# Minibinder design against a PEP-CTERM protein-sorting domain-containing protein from Leptolyngbyales

Target sequence: MTAFGLGASTSCIGAFEGNDAQGNGTGALFNQLSTGVFNGLTNWEFVGKSDEGAFNAPGGSSGTWNIATSINSPFVLSLKAANSWSAYFFENADALAVFGGTWETDGVSTNKRGIAQDLSHATIYRAIVDAPPPKSVPEPGMAAALGVFAVGALGRLKQKRLG

Starting binder: MWIVRMKETPLARLFMELMKAEVDRLRRRKGSRASKDARGIYFDFENMEIYLASDNFAKSLAKFARELFGVIEVRKVD

Structure prediction before any mutation:
């Protein structure tokens, strides 16, 4: 799973059987998040599910997702397909806001022949952190001196706001 | 089809390059049934434009780009 501008997820959990989240944000995923499974973060806001209009993730075994209000904190994108779900953590969304990305169900659910199953829905939670100093939108040049370039799977986008 | 034209800045150009790389990887996935919206994303680096088939995706991108990079124009074609 990717976030445009950040690249691949930092880490993931799953696959798990059953459903990840109810429409009110309770369920197995929220219980896991509350344990601090991702970077010790225990305080999470339910953003919503794609099949309930909170954001867009069209069906199929792969695609894009997008959200009308960009995410500017660490967040989790959970994918449910068939009777399984996996959750993908993006730690660097506080460095560069995120409006969307890519997804695939290969790591979520495959049939006996290894064929990835169609997405039923996606779910987003964002971490609730104390208000850090507002990140600046750097001008080119000065931001580059801060070494905030990160591309690809890990660390690529922390301080990419070097622009 | 929607077109989002961004202000030419180094940050906006880098974002377009990274987004294109992820869209291209998605298009090349063997044996996947990619969503129609994923196939309807195109890039014009000469004009700093992204072409989008999806209304919702275009609205989300335009809001994001306006807030972060600056947007010169959002228009619908066809």
């Amino acid at each position: 799973m990717t976030a445009f501008g950040l690249g691949a997820s930092t880490s993931c959990i799953g696959a798990f059987e059953g459903n990840d989240a109810q429409g009110n944000g309770t369920g197995a995923l929220f219980n896991q998040l509350s344990t601090g499974v991702f970077n010790g973060l225990t305080n999470w806001e339910f953003v919503g599910k794609s099949d309930e209009g909170a954001f867009n993730a069209p069906g199929g075994s792969s695609g894009t997702w997008n959200i009308a209000t960009s995410i500017n904190s660490p967040f989790v994108l959970s994918l449910k397909a068939a009777n399984s779900w996996s959750a993908y953590f993006f730690e660097n969304a506080d460095a560069l806001a995120v409006f969307g990305g890519t997804w695939e169900t290969d790591g979520v659910s495959t049939n006996k022949r290894g064929i990835a199953q169609d997405l039923s829905h996606a779910t987003i939670y964002r971490a609730i952190v104390d208000a850090p100093p507002p990140k600046s939108v750097p001008e080119p040049g000065m931001a580059a001196a801060l070494g905030v370039f990160a591309v690809g799977a890990l660390g690529r986008l922390k301080q990419k706001r070097l622009g | 089809m929607w077109i989002v034209r961004m202000k030419e800045t180094p940050l906006a150009r880098l974002f377009m390059e990274l987004m294109k790389a992820e869209v291209d990887r998605l298009r090349r996935r063997k044996g996947s049934r990619a969503s129609k919206d994923a196939r309807g994303i195109y890039f014009d680096f000469e004009n700093m434009e992204i072409y989008l088939a999806s209304d919702n995706f275009a609205k989300s991108l335009a809001k994001f780009a306006r807030e972060l990079f600056g947007v010169i124009e959002v228009r619908k074609v066809d």

All structures and binding effects described here are computed predictions, not measurements.

## 1. Glu22 to Asp

Swapping Glu22 to Asp in the binder's first helix is predicted to boost binding greatly. Both residues pack against target Thr2 and Phe4, but the shorter Asp adds a hydrogen bond to Thr2 and a salt bridge to Arg156. The pose also shifts: binder Leu11 and Phe69 reach target Phe149, while binder Lys63 loses its hydrogen bond to target Thr69. The gain may reflect both a better placed carboxylate and this new seating. This design becomes the reference.

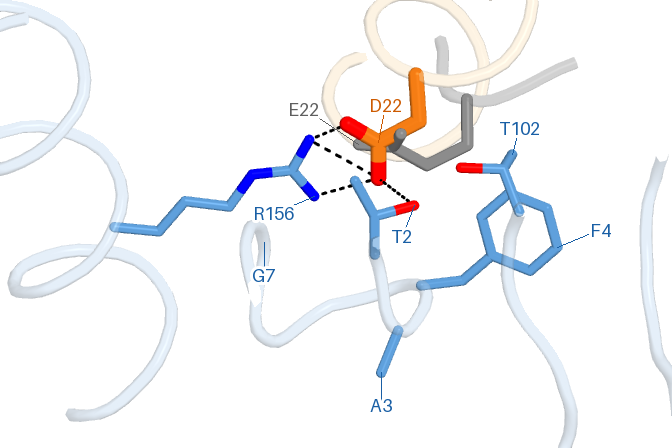
Binder Glu22 (gray) to Asp (orange), with target residues in blue, including Thr2, Phe4 and Arg156. Throughout, dashed lines are the polar contacts of just the one model drawn; the text counts only contacts that most of the models share.

## 2. Lys30 to His

Changing Lys30 to His, further along the same helix, is expected to help. The flexible Lys has no stable contact with the target, whereas His packs against target Ser62 and Glu104 and hydrogen-bonds to Glu104. Its compact polar ring seems well suited to this polar patch. Nearby, binder Arg33 trades a backbone hydrogen bond with target Ser61 for one to Ser62. The reference now carries Asp22 and His30.

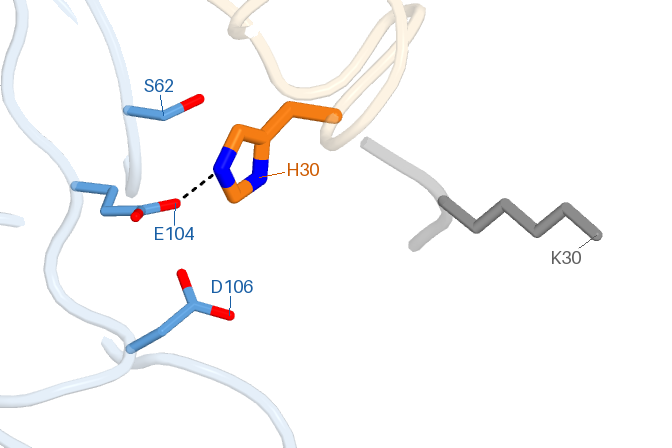
Lys30 to His near target Ser62, Glu104 and Asp106, with the old binder superimposed on the new pose.

## 3. Ala34 to Ile

With Ala34 swapped to Ile in the loop after the first helix, the design underperforms the reference in silico. Either side chain only grazes target Ser62, so the added hydrophobic bulk finds nothing new to pack against. The contacts do not explain the decline. Ala34 stays.

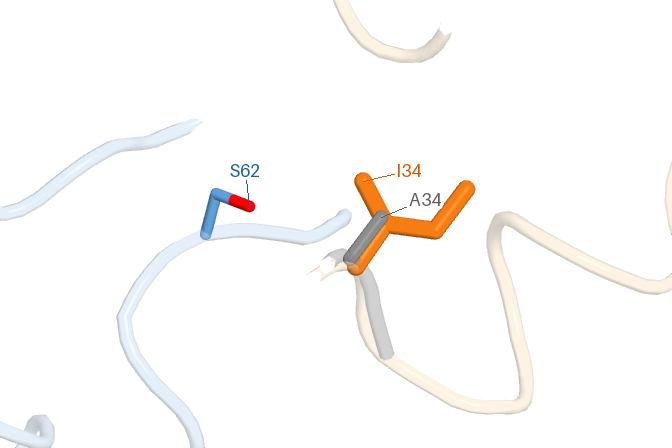
Ala34 to Ile, shown with target Ser62.

## 4. Phe15 to Ile

Replacing Phe15 with Ile in the first helix is predicted to diminish binding. The Phe ring lies against target Phe4, Gly5 and Phe99, while Ile merely brushes Gly5 and Leu96. Binder Met19 picks up a contact with Phe99, but binder Arg33 loses its hydrogen bond to target Ser62. A short, branched side chain probably cannot span this aromatic patch, and Phe15 is kept.

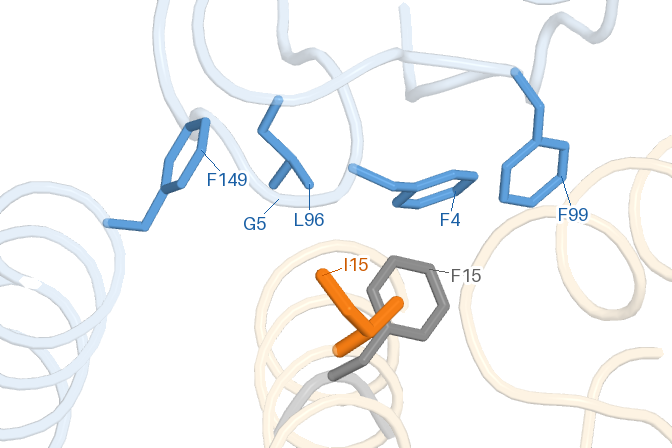
Phe15 to Ile among target Phe4, Gly5, Leu96 and Phe99.

## 5. Leu26 to Phe

The swap of Leu26 to Phe, also in the first helix, is expected to hurt. Phe keeps Leu's packing on target Gly63 and Thr102 and adds Ser62. However, the binder loses Asp22's hydrogen bond to Thr2, Ser35's backbone bond with Ser62 and Ala38's packing on Gly63. The larger ring may prop its neighbours away from the target strand. The reference retains Leu26.

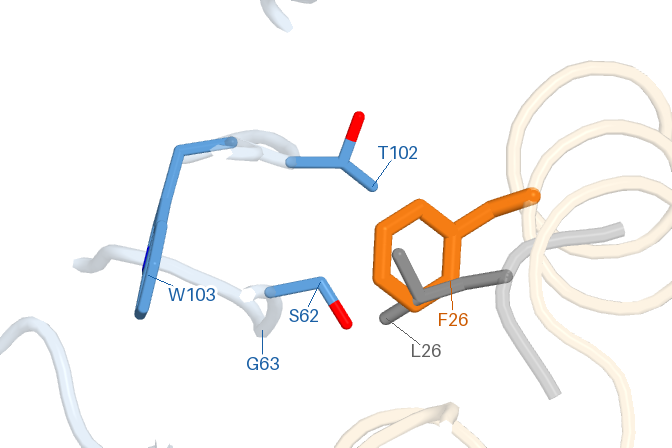
Leu26 to Phe beside target Ser62, Gly63 and Thr102.

## 6. Ala34 to Tyr

Ala34 to Tyr underperforms the reference in silico by a wide margin. Like Ala, the Tyr hardly meets target Ser62. Binder Leu11 gains a contact with target Met142, but Arg33's hydrogen bond to Ser62 and Ala38's packing on Gly63 disappear. Since Ile also fares worse here, bulk may disturb how this binder loop sits, although neither larger residue shows a direct cause. Ala34 remains.

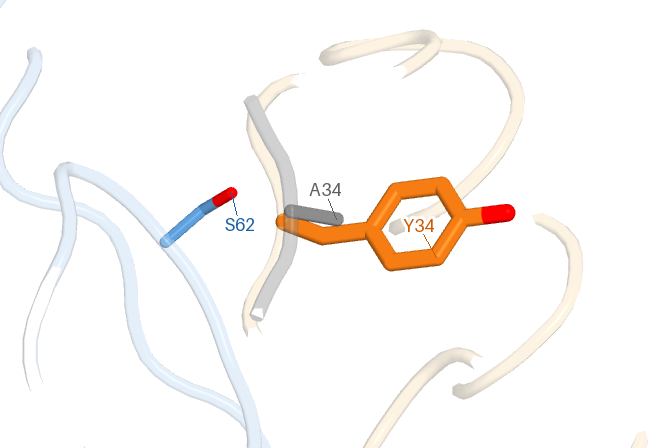
Ala34 to Tyr, shown with target Ser62.

## 7. Met19 to Tyr

Changing Met19 to Tyr in the first helix is predicted to diminish binding sharply. Met packs against target Phe4 in the reference, but the Tyr design has no reliable pose from which to read contacts. A rigid ring with a polar tip may not fit where a flexible, nonpolar chain does. The swap is dropped.

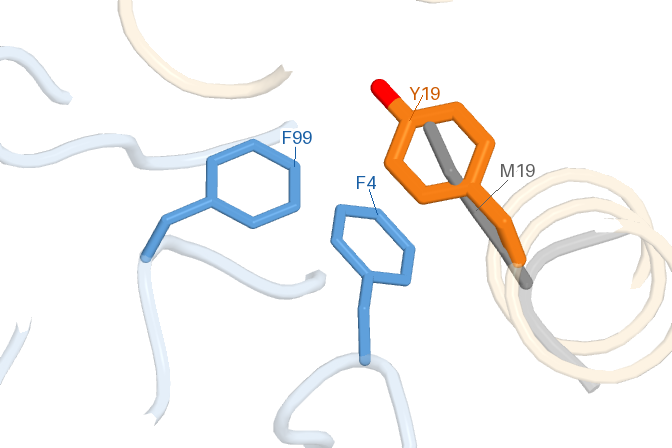
Met19 to Tyr near target Phe4 and Phe99, with the variant overlaid on the reference pose.

## 8. Leu61 to Tyr

Swapping Leu61 to Tyr in the binder's third helix leaves predicted binding essentially unchanged. Both side chains pack on target Phe99, and the hydroxyl finds no partner on the target. This position appears to accept either an aliphatic or an aromatic surface. The reference keeps Leu61.

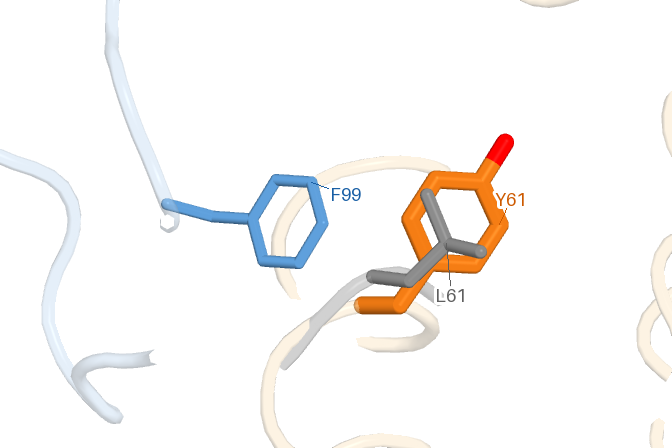
Leu61 to Tyr next to target Phe99.

## 9. His30 to Tyr

His30 to Tyr is expected to hurt badly. His packs on target Ser62 and Glu104 and hydrogen-bonds to the latter, whereas the Tyr design cannot be placed on the target with confidence. With Lys also behind His, the site seems to favor the size and hydrogen-bonding geometry of an imidazole over a longer side chain, aromatic or not. His30 stays.

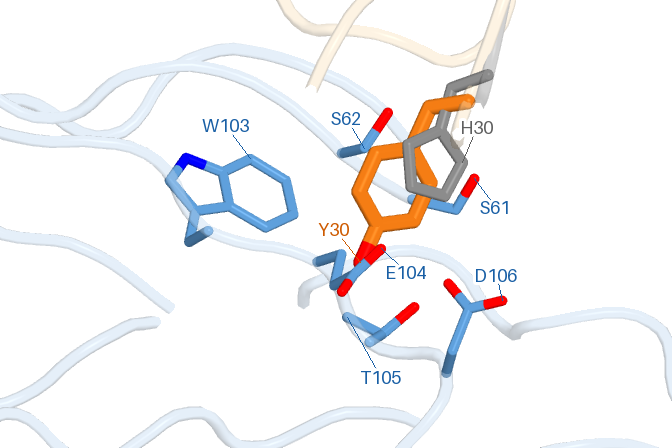
His30 to Tyr near target Ser62, Glu104 and Asp106, with the variant overlaid on the reference pose.

## 10. Glu67 to Asp

With Glu67 changed to Asp in the third helix, the design performs on a par with the reference in silico. Glu only skims target Ser70 and Met142, and Asp makes no lasting contact. Shortening an acid at the edge of the interface apparently costs little. Glu67 is retained.

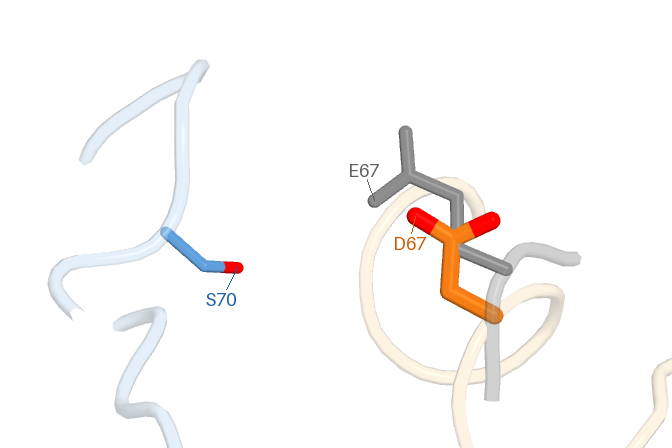
Glu67 to Asp, shown with target Ser70.

## 11. Ala38 to Ile

Replacing Ala38 with Ile in the binder's second helix is predicted to diminish binding. Ala sits against target Gly63, and Ile extends that packing to Thr64, but the hydrogen bonds from binder Asp22 to Thr2 and binder Arg33 to Ser62 are lost. Glycine leaves the target backbone exposed, so a small partner probably allows the closest approach. Ala38 is kept.

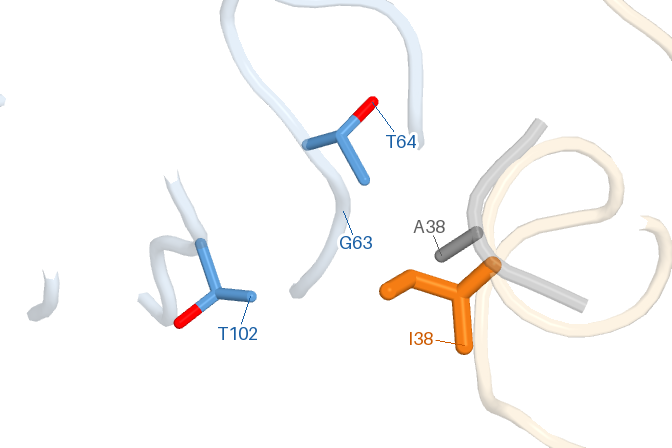
Ala38 to Ile beside target Gly63, Thr64 and Thr102.

## 12. Ser60 to Arg

A large drop in binding is predicted when Ser60, in the third helix, becomes Arg. Ser packs against target Asn66 and hydrogen-bonds to both that residue and the backbone of Ile67. The Arg design yields no trustworthy pose. Its long, charged chain is probably unable to reproduce these close-range bonds, and the reference keeps Ser60.

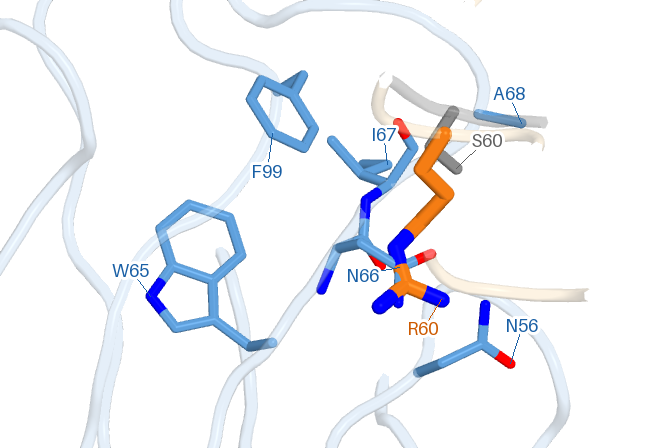
Ser60 to Arg near target Asn66 and Ile67, with the variant overlaid on the reference pose.

## 13. Arg29 to Ile

Swapping Arg29 to Ile in the first helix is expected to hurt substantially. Arg packs on target Glu104 and forms salt bridges with Glu104 and Asp106, while Ile holds no persistent contact. The pose moves, binder Phe15 and Leu18 leave target Gly5, and Asp22 loses its hydrogen bond to Thr2. The charge pairing likely anchors the whole helix. Arg29 remains.

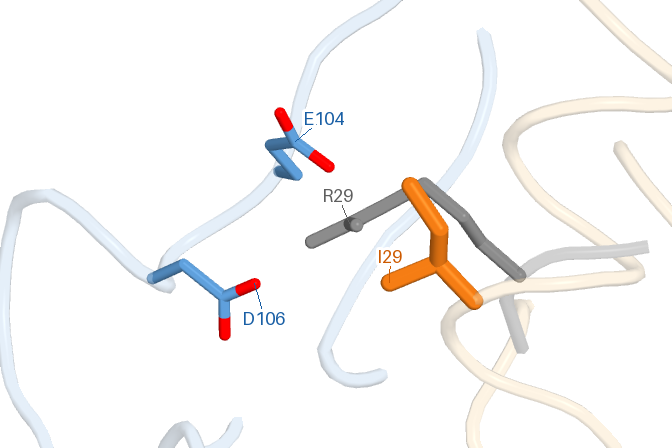
Arg29 to Ile opposite target Glu104 and Asp106.

## 14. Phe57 to Trp

The design with Phe57 changed to Trp strongly underperforms in silico. From the third helix, Phe packs among target Phe4, Thr64, Asn66 and Phe99. With Trp, the binder's placement is uncertain. One reading is that a single ring already fills this space and the indole is too large. The swap is not adopted.

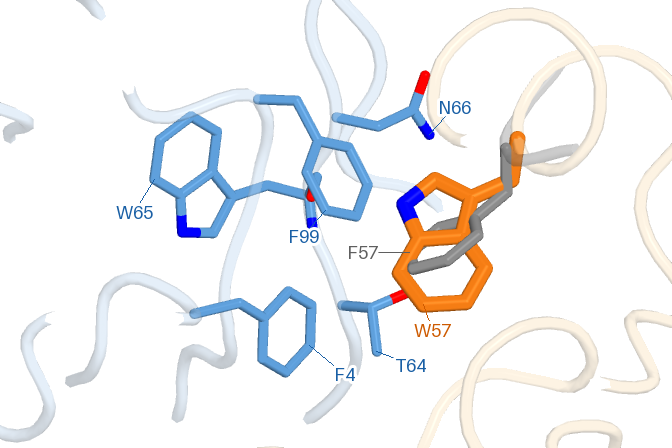
Phe57 to Trp among target Phe4, Thr64, Asn66 and Phe99, with the variant overlaid on the reference pose.

## 15. Ser35 to Tyr

Ser35 to Tyr, in the loop before the second helix, is predicted to diminish binding markedly. Ser35 makes a backbone-to-backbone hydrogen bond with target Ser62, and no dependable pose emerges for Tyr. Although that bond needs no particular side chain, a bulky ring could keep the two backbones apart. Ser35 stays.

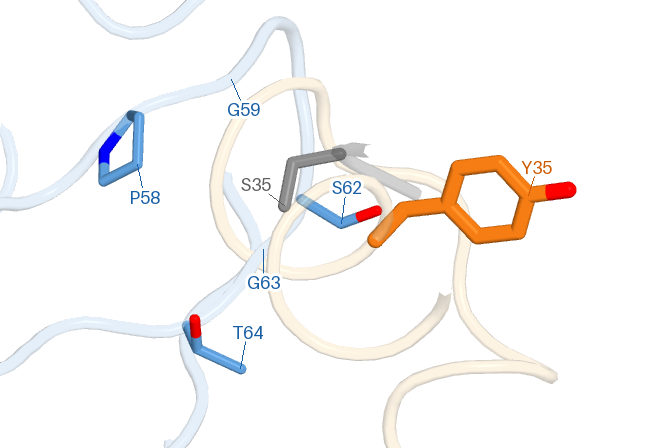
Ser35 to Tyr near target Pro58, Ser62 and Gly63, with the variant overlaid on the reference pose.

## 16. Phe64 to Asn

Changing Phe64 to Asn in the third helix is expected to hurt. Phe packs on target Ala97 and Phe99. Asn keeps the Phe99 contact and hydrogen-bonds to target Ser70, but it gives up Ala97, and binder Ser60 loses its hydrogen bond to Asn66. The new polar bond evidently does not offset these losses, so Phe64 is retained.

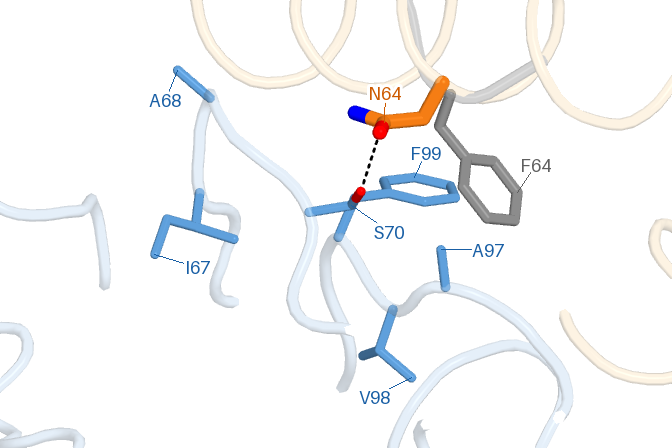
Phe64 to Asn near target Ser70, Ala97 and Phe99.

## What the predictions favor

The best design is design 2, which carries Glu22 to Asp and Lys30 to His and far outperforms the starting binder in silico.

Final binder: MWIVRMKETPLARLFMELMKADVDRLRRRHGSRASKDARGIYFDFENMEIYLASDNFAKSLAKFARELFGVIEVRKVD

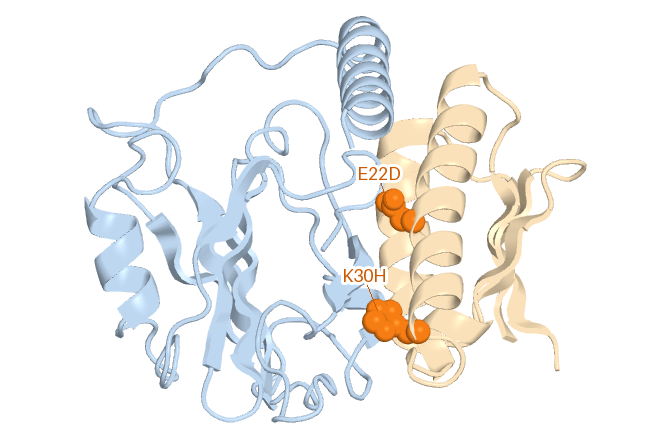
The final complex, with the target in pale blue, the binder in pale orange and the changed side chains, Asp22 and His30, as orange spheres.

The predictions favor nonpolar packing around target Phe4 and Phe99, supplied by binder Phe15, Met19, Phe57 and Phe64, with either Leu or Tyr at position 61. Binder Leu11 and Leu14 also rest against target Phe149, though neither is varied here.

The polar contacts call for specific side chains on the binder: a short acid at 22 for target Thr2, Arg at 29 for Glu104 and Asp106, His at 30 for Ser62 and Glu104, and a small hydroxyl at 60 for Asn66 and the Ile67 backbone.

Near target Ser62 and Gly63, the predictions favor keeping binder Leu26, Ala34, Ser35 and Ala38 over larger residues, even where those add a contact. They also argue against larger rings at binder positions 19, 30 and 57, a long side chain at 60, giving up the aromatics at 15 and 64, and removing the positive charge at 29.